The surface covered by the binder was a patch of β-strands and adjoining loops on a FidL-like membrane protein from the Vibrio harveyi group. Everything said here about structures and binding came from computational prediction, not measurement.

Target sequence: MLLMAFMVFLGAMMLKVTDSNEICYHLNAQVLSDSGVKFAYSVDVLSNGKLFLETELSANDQHYQYSRLFEYTHIKSNTFIIHEISQRSDENRDIEPFLKFDFFKSLQEVELFKPSAEVVLARSESRYLYLHSSQAL

Starting sequence of the 67-residue minibinder: MSLHEVMHEVARMLSALAEAPTPEAVRQLKQKVAEMFAEKGDPEEYEEEYQAVLDFIEEQARALAAQ

Predicted complex (target, then binder):
């Protein structure tokens, strides 16, 4: 049951069904840096091989919200490349000093792990991100 | 502490371990995880998740040491 659910999850991410923008999964995550910078992520995994990421950044009583679009590609086993295809604007200069704490880079290799039914983690380089879903997996 | 709060903290601690992977850091992480799951209340309710997380930490610690 648990392995079957994870294989279905990975299979959905590996299959690009159409250019439809239907949401396959909705995932939430957060990062709190030692300096008190907080990122809250809302990730929509879409049926067309794209990820829509909404980010809420809180730092020093400042609050920013911005959206990014990524394309994901399976490369092996539990590993994907995600590549930002959205264009950055000059408005992003206010957030630039905080981006080193952002888990999501414009191009990165991400490993997915599912130790249990309730727990999914992503790893990129030396950083781990806990992802949780409102959907049964 | 909810499972989500525990797991956010676990992810943060694994990231710290990846920067300085030592046997002592692994032991401290496992001990801290045990403490956090004990604070959630009834161990029977989260027994599967707790053991799975510990097994995962062991697996990641081995991988980090091999780098």
């Amino acid at each position: 049951m648990l392995l079957m659910a994870f294989m279905v999850f990975l299979g959905a991410m590996m299959l690009k069904v159409t250019d439809s923008n239907e949401i396959c999964y909705h995932l939430n995550a957060q990062v709190l840096s030692d300096s008190g910078v907080k990122f809250a992520y809302s990730v929509d995994v879409l049926s067309n091989g794209k990820l829509f990421l909404e980010t809420e950044l809180s730092a020093n009583d400042q609050h920013y919200q911005y959206s990014r679009l990524f394309e994901y590609t399976h490369i092996k086993s539990n590993t994907f490349i995600i590549h930002e295809i959205s264009q950055r604007s000059d408005e992003n200069r206010d957030i630039e000093p905080f981006l080193k704490f952002d888990f999501f880079k414009s191009l990165q290799e991400v490993e997915l792990f599912k130790p249990s039914a309730e727990v999914v983690l992503a790893r990129s380089e030396s950083r781990y991100l806990y992802l949780h879903s409102s959907q049964a997996l | 502490m909810s499972l989500h709060e525990v797991m956010h903290e676990v992810a943060r601690m694994l990231s710290a371990l990846a920067e300085a992977p030592t046997p002592e850091a692994v032991r401290q992480l496992k001990q801290k995880v045990a403490e956090m799951f004990a604070e959630k209340g009834d161990p029977e309710e989260y027994e599967e998740e707790y053991q799975a997380v510990l097994d995962f930490i062991e697996e990641q610690a081995r991988a980090l040491a091999a780098q």

The binder's first helix lay along target Y128, L129 and Y130, while its third helix covered target F113 and P115. Each mutant was built on the current lead, initially this starting design. Below, mutations always refer to the binder.

Q60G/L64I, compared with the current lead, produced much looser predicted binding. Binder Q60 had rested against target F113 and Y128 and hydrogen-bonded to the latter, whereas L64 only grazed the target. Glycine removes that side chain and tends to destabilize helices, which may explain why the mutant could not be placed reliably.

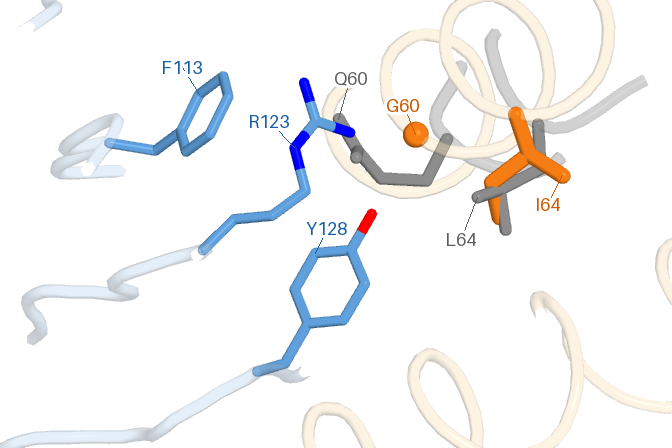
Q60G/L64I near target F113, R123 and Y128, with old side chains gray, new ones orange and target residues blue, as in all close-ups. Throughout, dashed lines are the polar contacts of just the one model drawn; the description keeps to bonds found in a majority of the models.

Once A11V/Q67E was introduced, the modelled interaction was severely undermined, and no dependable binding mode emerged. Binder A11 had nestled against target Y128 and L129, where a branched valine may have been too bulky. Q67, at the binder's tip, had only brushed target R123.

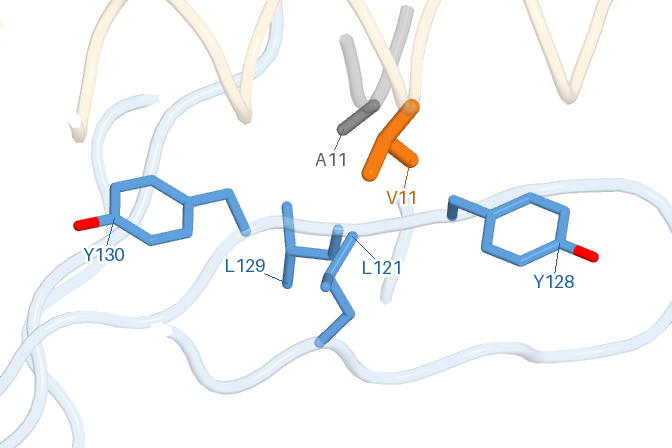
A11V overlaid on the earlier pose, with target L121, Y128, L129 and Y130.

H4D/S15N was annotated as roughly neutral for predicted affinity, so the lead was unchanged. Binder D4 kept the hydrogen bond to target Y130 but lost contact with H132. Binder N15, like serine, bonded to the backbone of target Y128, and it also leaned against that residue. Gains and losses elsewhere may have balanced out.

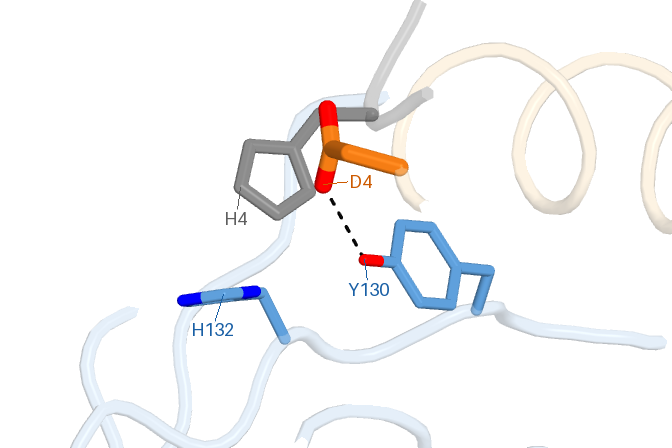
H4D beside target Y130 and H132.

The model suggested that F56Y/A63R/L64Y left affinity far lower than before, with the binder's position unresolved. Binder F56 had sat among target F113, P115 and L121, a nonpolar patch that may accommodate a tyrosine hydroxyl poorly. The other mutations enlarged residues that had made little or no contact, and their share was unknown.

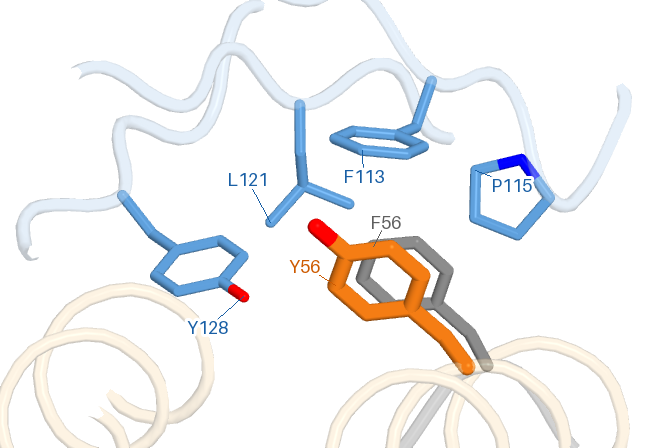
F56Y superimposed on the earlier pose, among target F113, P115, L121 and Y128.

When the binder underwent L3I/E49L, its complex was expected to form far less readily. Binder E49 had lain against target E118, which L3 had only skimmed. Removing an acid from beside another acid might seem helpful, but no trustworthy arrangement was found, and the old contacts did not explain the loss.

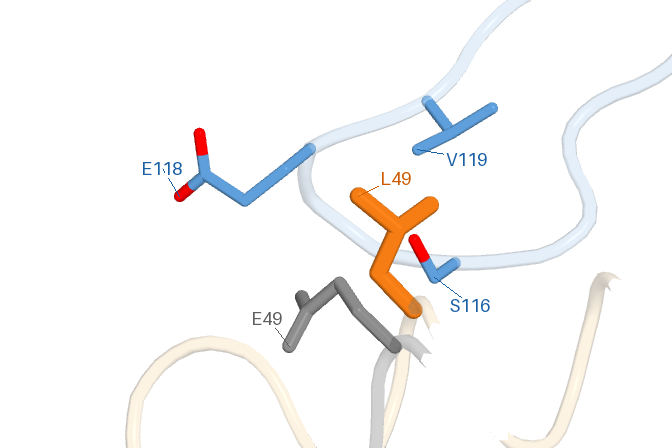
E49L mapped onto the earlier pose, near target S116, E118 and V119.

The binder was altered by M7K/H8I/E49L. Its predicted grip was greatly loosened, leaving its placement uncertain. Binder M7 had filled a hydrophobic spot against target V119, L121 and Y130, probably a costly place for a charged lysine. Isoleucine also replaced the polar H8 ring beside target Q30, and E49L had already appeared in a weakened mutant.

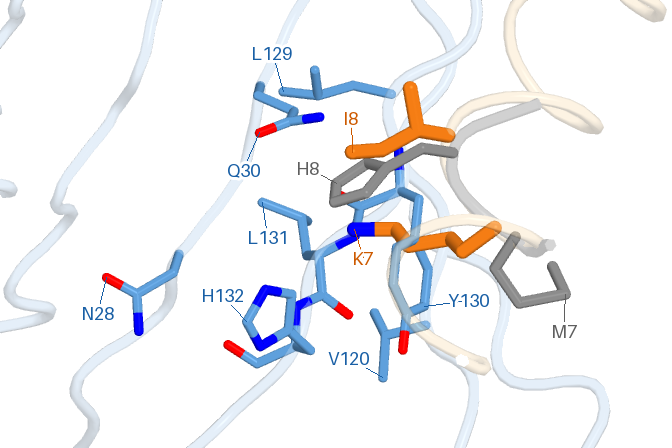
M7K/H8I overlaid on the earlier pose, with target residues including Q30, L129, Y130 and H132.

E49R/Q60N/L64Y gave much weaker computed binding than the current lead and no credible docking. Asparagine retains the amide of binder Q60 but is one carbon shorter, so it may have fallen short of target Y128. Any attraction between binder R49 and target E118 was evidently not enough to rescue the combination.

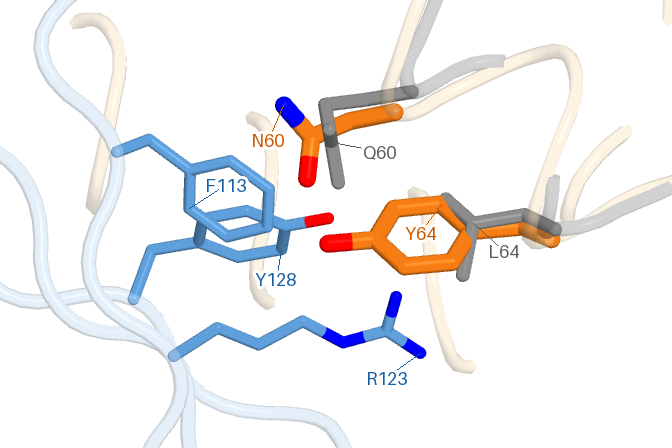
Q60N/L64Y superimposed on the earlier pose, near target F113, R123 and Y128.

With H8N/L64W in place, the predicted interaction was weakened. Binder N8 hydrogen-bonded to the backbone of target Q30 but gave up the histidine's packing against A29, Q30 and Y130. Binder W64 and F56 gained contact with target Y128, while H4 lost its hydrogen bond to Y130. The losses around Y130 may have outweighed the added aromatic contact.

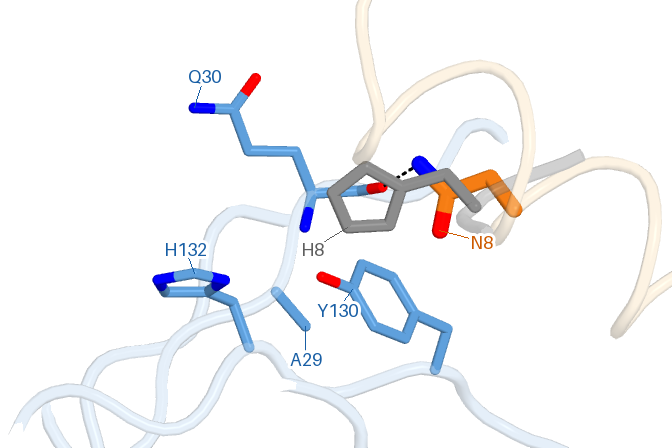
H8N with target A29, Q30, Y130 and H132.

H4I/L64M was classed as strongly affinity-reducing in the prediction, which settled on no reliable complex. Isoleucine cannot make the side-chain hydrogen bond to target Y130 that histidine and aspartate had both made from binder position 4. That was a plausible cause, although the change at the peripheral L64 was not tested alone.

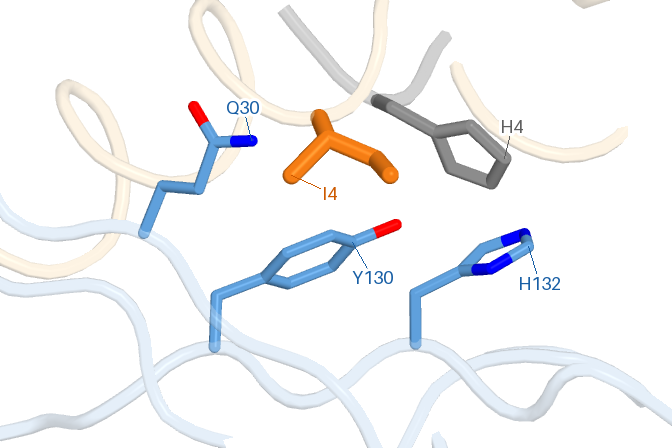
H4I near target Q30, Y130 and H132.

According to the model, H4N/L14Y/A18Q left affinity much lower and the binding mode undefined. Binder L14 had touched target Y128, and A18 had touched S126, so larger side chains may have crowded this end of the first helix. Asparagine at position 4 could in principle still have hydrogen-bonded to target Y130.

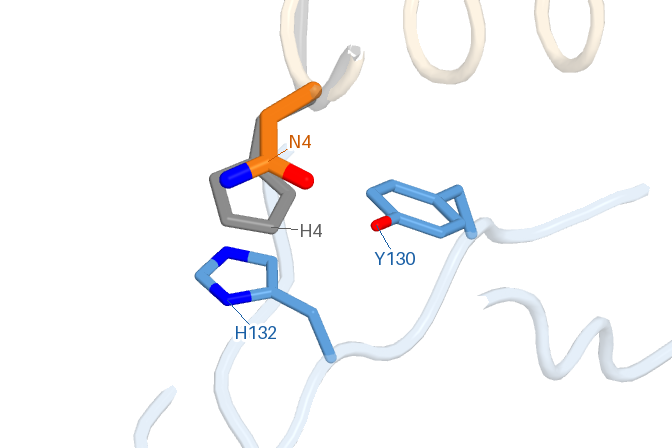
H4N mapped onto the earlier pose, beside target Y130 and H132.

After H8Y/S15K/F56V, the complex was predicted to form much less readily, with no convincing orientation. Valine would cover less of target F113, P115 and L121 than binder F56 had. Lysine was probably too long to reproduce the bond from binder S15 to the target Y128 backbone, and tyrosine added bulk beside target Q30.

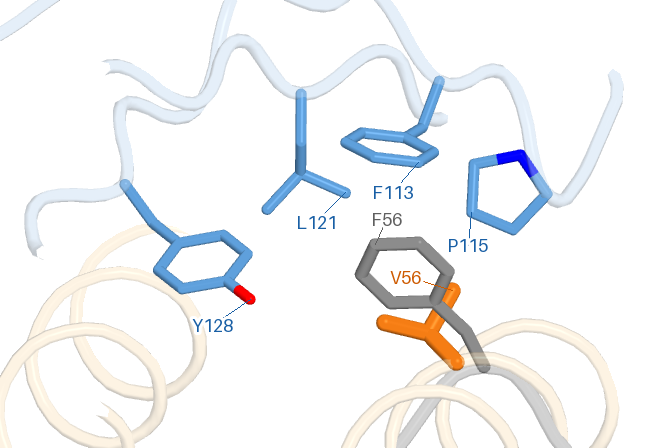
F56V overlaid on the earlier pose, among target F113, P115, L121 and Y128.

The next mutant carried H4N/A52F/L64N. Its modelled hold on the target was far looser, and its position could not be established. Binder A52 had sat directly against target P115, perhaps leaving no room for a phenyl ring. H4N had also been in an earlier weakened mutant, so it remained a suspect.

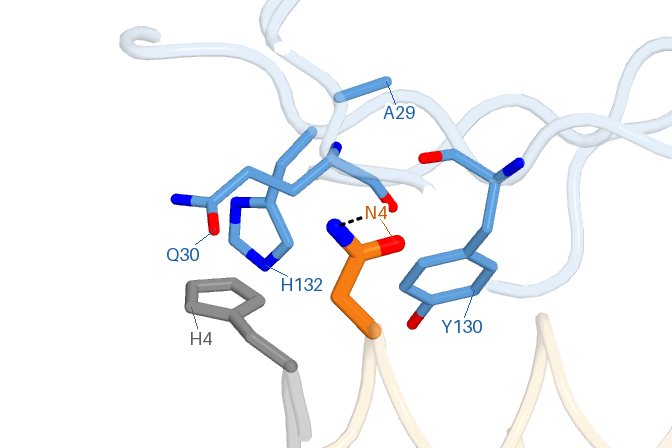
H4N with target A29, Q30, Y130 and H132.

S15F/L29V/Q60E, set against the current lead, yielded far looser predicted binding and no well-defined complex. Phenylalanine removed the hydroxyl with which binder S15 bonded to the target Y128 backbone, and glutamate replaced the Q60 amide with a charge beside the same tyrosine. Binder L29, in the second helix, had made no lasting target contact.

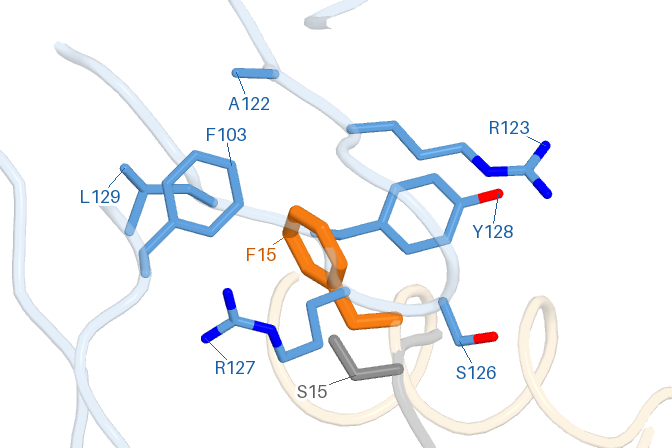
S15F superimposed on the earlier pose, with target residues including S126, R127, Y128 and L129.

Once M7Y/A11E/Q67L was made, the computed interaction was badly undermined, and the binder could not be positioned with certainty. A rigid ring replaced the flexible binder M7 near target L121 and Y130, and an acid replaced A11 against target Y128 and L129. Crowding or a buried charge could have been responsible.

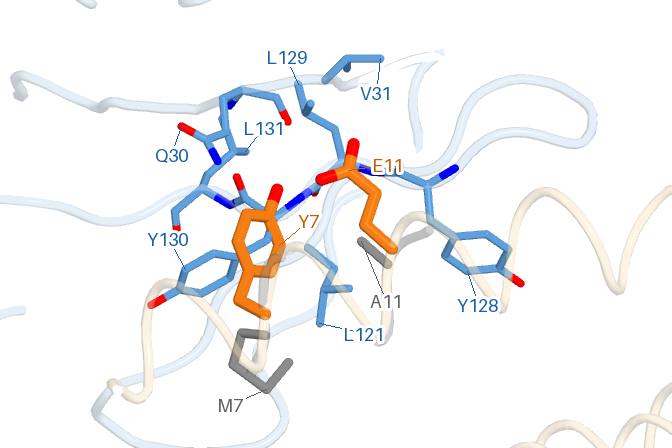
M7Y/A11E mapped onto the earlier pose, with target residues including L121, Y128, L129 and Y130.

S15N/E48Q/A63R was annotated as enhancing predicted affinity and became the current lead. Binder R63 formed a salt bridge with target E111 where alanine had made no steady contact, despite lying near the like-charged target R123. Binder N15 again bonded to the target Y128 backbone and leaned on that residue, while Q48 only grazed target L2. The binder shifted, bringing M7 onto target F113 and P115 and moving A11 off Y128 and L129. The salt bridge was the likeliest benefit, since S15N had been part of a neutral pair, but A63R had not rescued F56Y/L64Y.

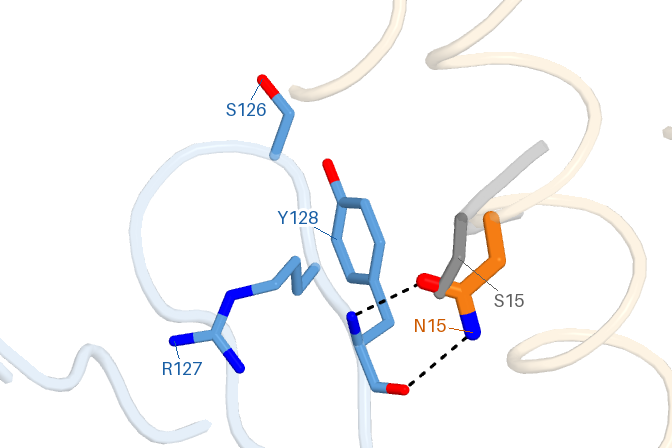
S15N beside target S126, R127 and Y128.

The model indicated that M13L/G41P left affinity higher than before, and these mutations were carried forward too. Neither position touched the target steadily, before or after. Binder H8 gained a hydrogen bond to the target Q30 backbone and F56 met Y128, while M7 lost contact with F113 and L121. The effect was presumably indirect, with proline perhaps stiffening the binder's loop or leucine steadying its first helix.

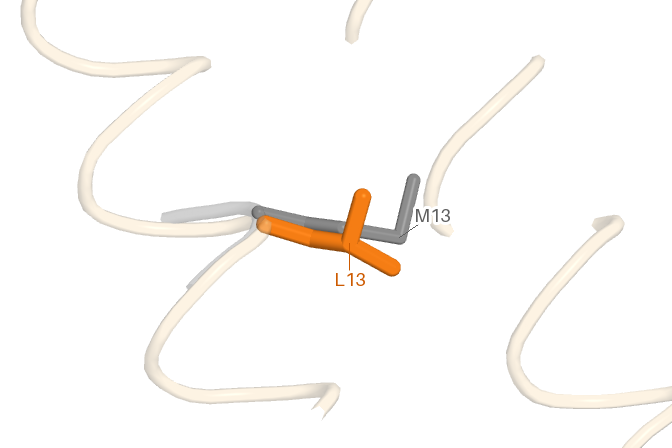
M13L, with no target residue close enough to be drawn.

When the binder underwent H8M/L14V/N15A, the complex was expected to form far less readily, and no reliable geometry emerged. Methionine and alanine could not replace the hydrogen bonds from binder H8 and N15 to the backbones of target Q30 and Y128. Valine also shortened the side chain resting on Y128, so the first helix probably lost support at several points.

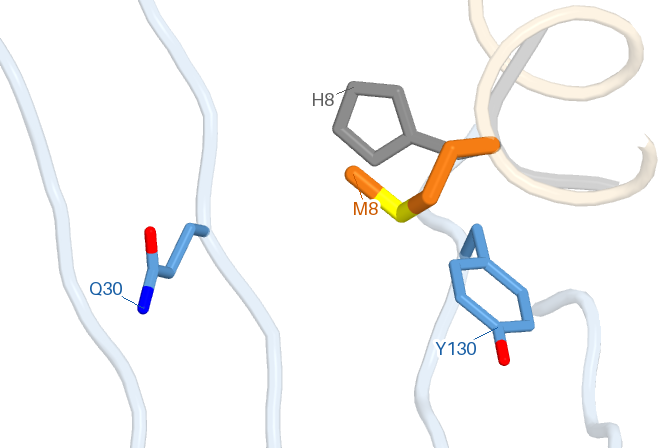
H8M overlaid on the earlier pose, near target Q30 and Y130.

The binder was changed by H4M/H8Q/E49R. Its predicted grip was greatly loosened. Binder M4 and Q8 still lay against target Y130, but the hydrogen bonds to Y130 and the Q30 backbone were gone. Binder R49 contacted target L2, while A52 and V53 left F113. Packing alone seemed a poor substitute for the histidines' polar contacts.

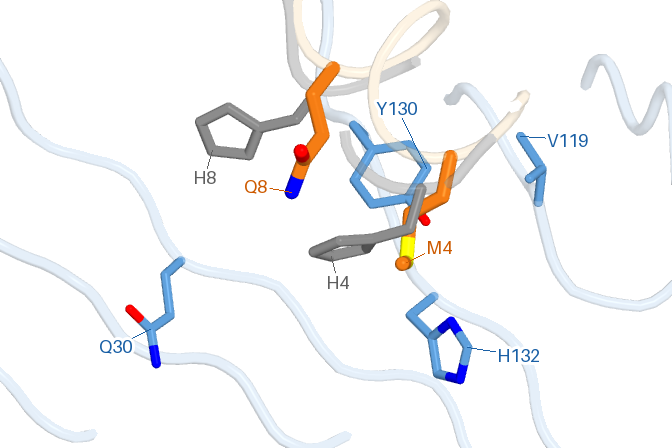
H4M/H8Q with target Q30, V119, Y130 and H132.

L3Y/A11I/R63H produced much looser modelled binding than the current lead. Binder Y3 added contact with target S116, and I11 spread across target L121, Y128, L129 and Y130. However, binder H63 merely touched target R123, without the salt bridge to E111. Binder H8 also lost its backbone bond, and A52 and V53 left target F113. The larger residues may have gained local contact by displacing the rest of the interface.

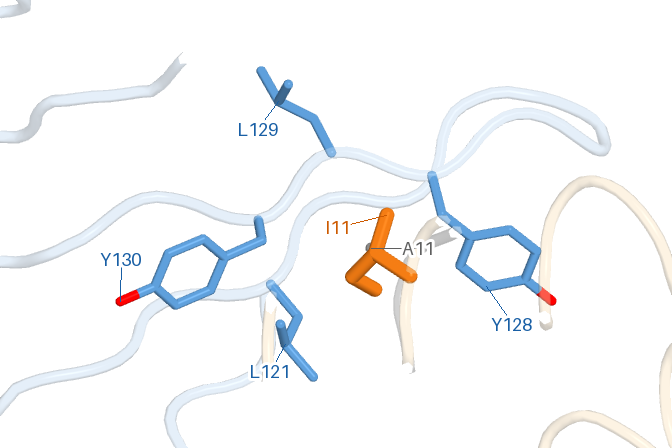
A11I against target L121, Y128, L129 and Y130.

The best design overall was the starting binder with M13L/S15N/G41P/E48Q/A63R. It had a confidently modelled interface and was predicted to bind better than the start.

Final sequence: MSLHEVMHEVARLLNALAEAPTPEAVRQLKQKVAEMFAEKPDPEEYEQEYQAVLDFIEEQARRLAAQ

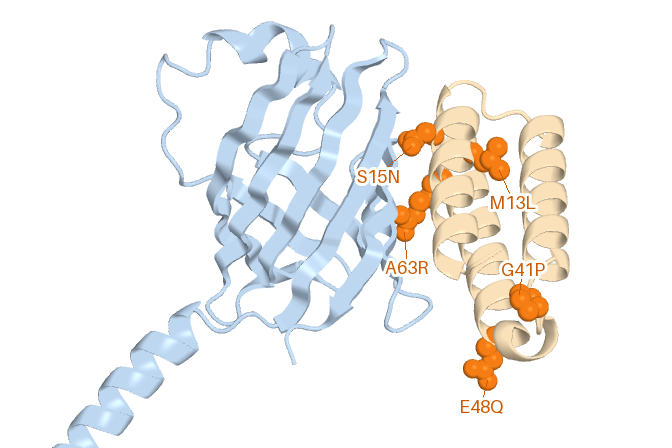
The whole final complex, with the target pale blue, the binder pale orange and side chains that differ from the start as orange spheres.

The predictions favored a binder that combined hydrophobic packing with well-placed hydrogen bonds around target Y128 and Y130. On the binder's first helix, this meant histidine or possibly aspartate at position 4 to bond with Y130, histidine at 8 to reach the Q30 backbone, and asparagine or serine at 15 for the Y128 backbone. Nonpolar L3, M7 and L14 and small A11 and A18 completed that face. On the third helix, the favored residues were A52 and V53 against target F113, phenylalanine at 56 over F113, L121 and Y128, glutamine at 60 bonding to R123 and Y128, and arginine at 63 paired with E111. Binder L13 and P41 appeared to help, as a pair, from outside the interface.

The predictions disfavored mutants that enlarged the interface alanines at binder positions 11, 18 or 52, put charge at 7 or 11, removed the hydrogen-bonding side chains, or replaced F56 or Q60. Changes at 49 and 64 also occurred only in weaker mutants. Because every mutant carried several mutations, these preferences were inferred from combinations and were not established for any single residue.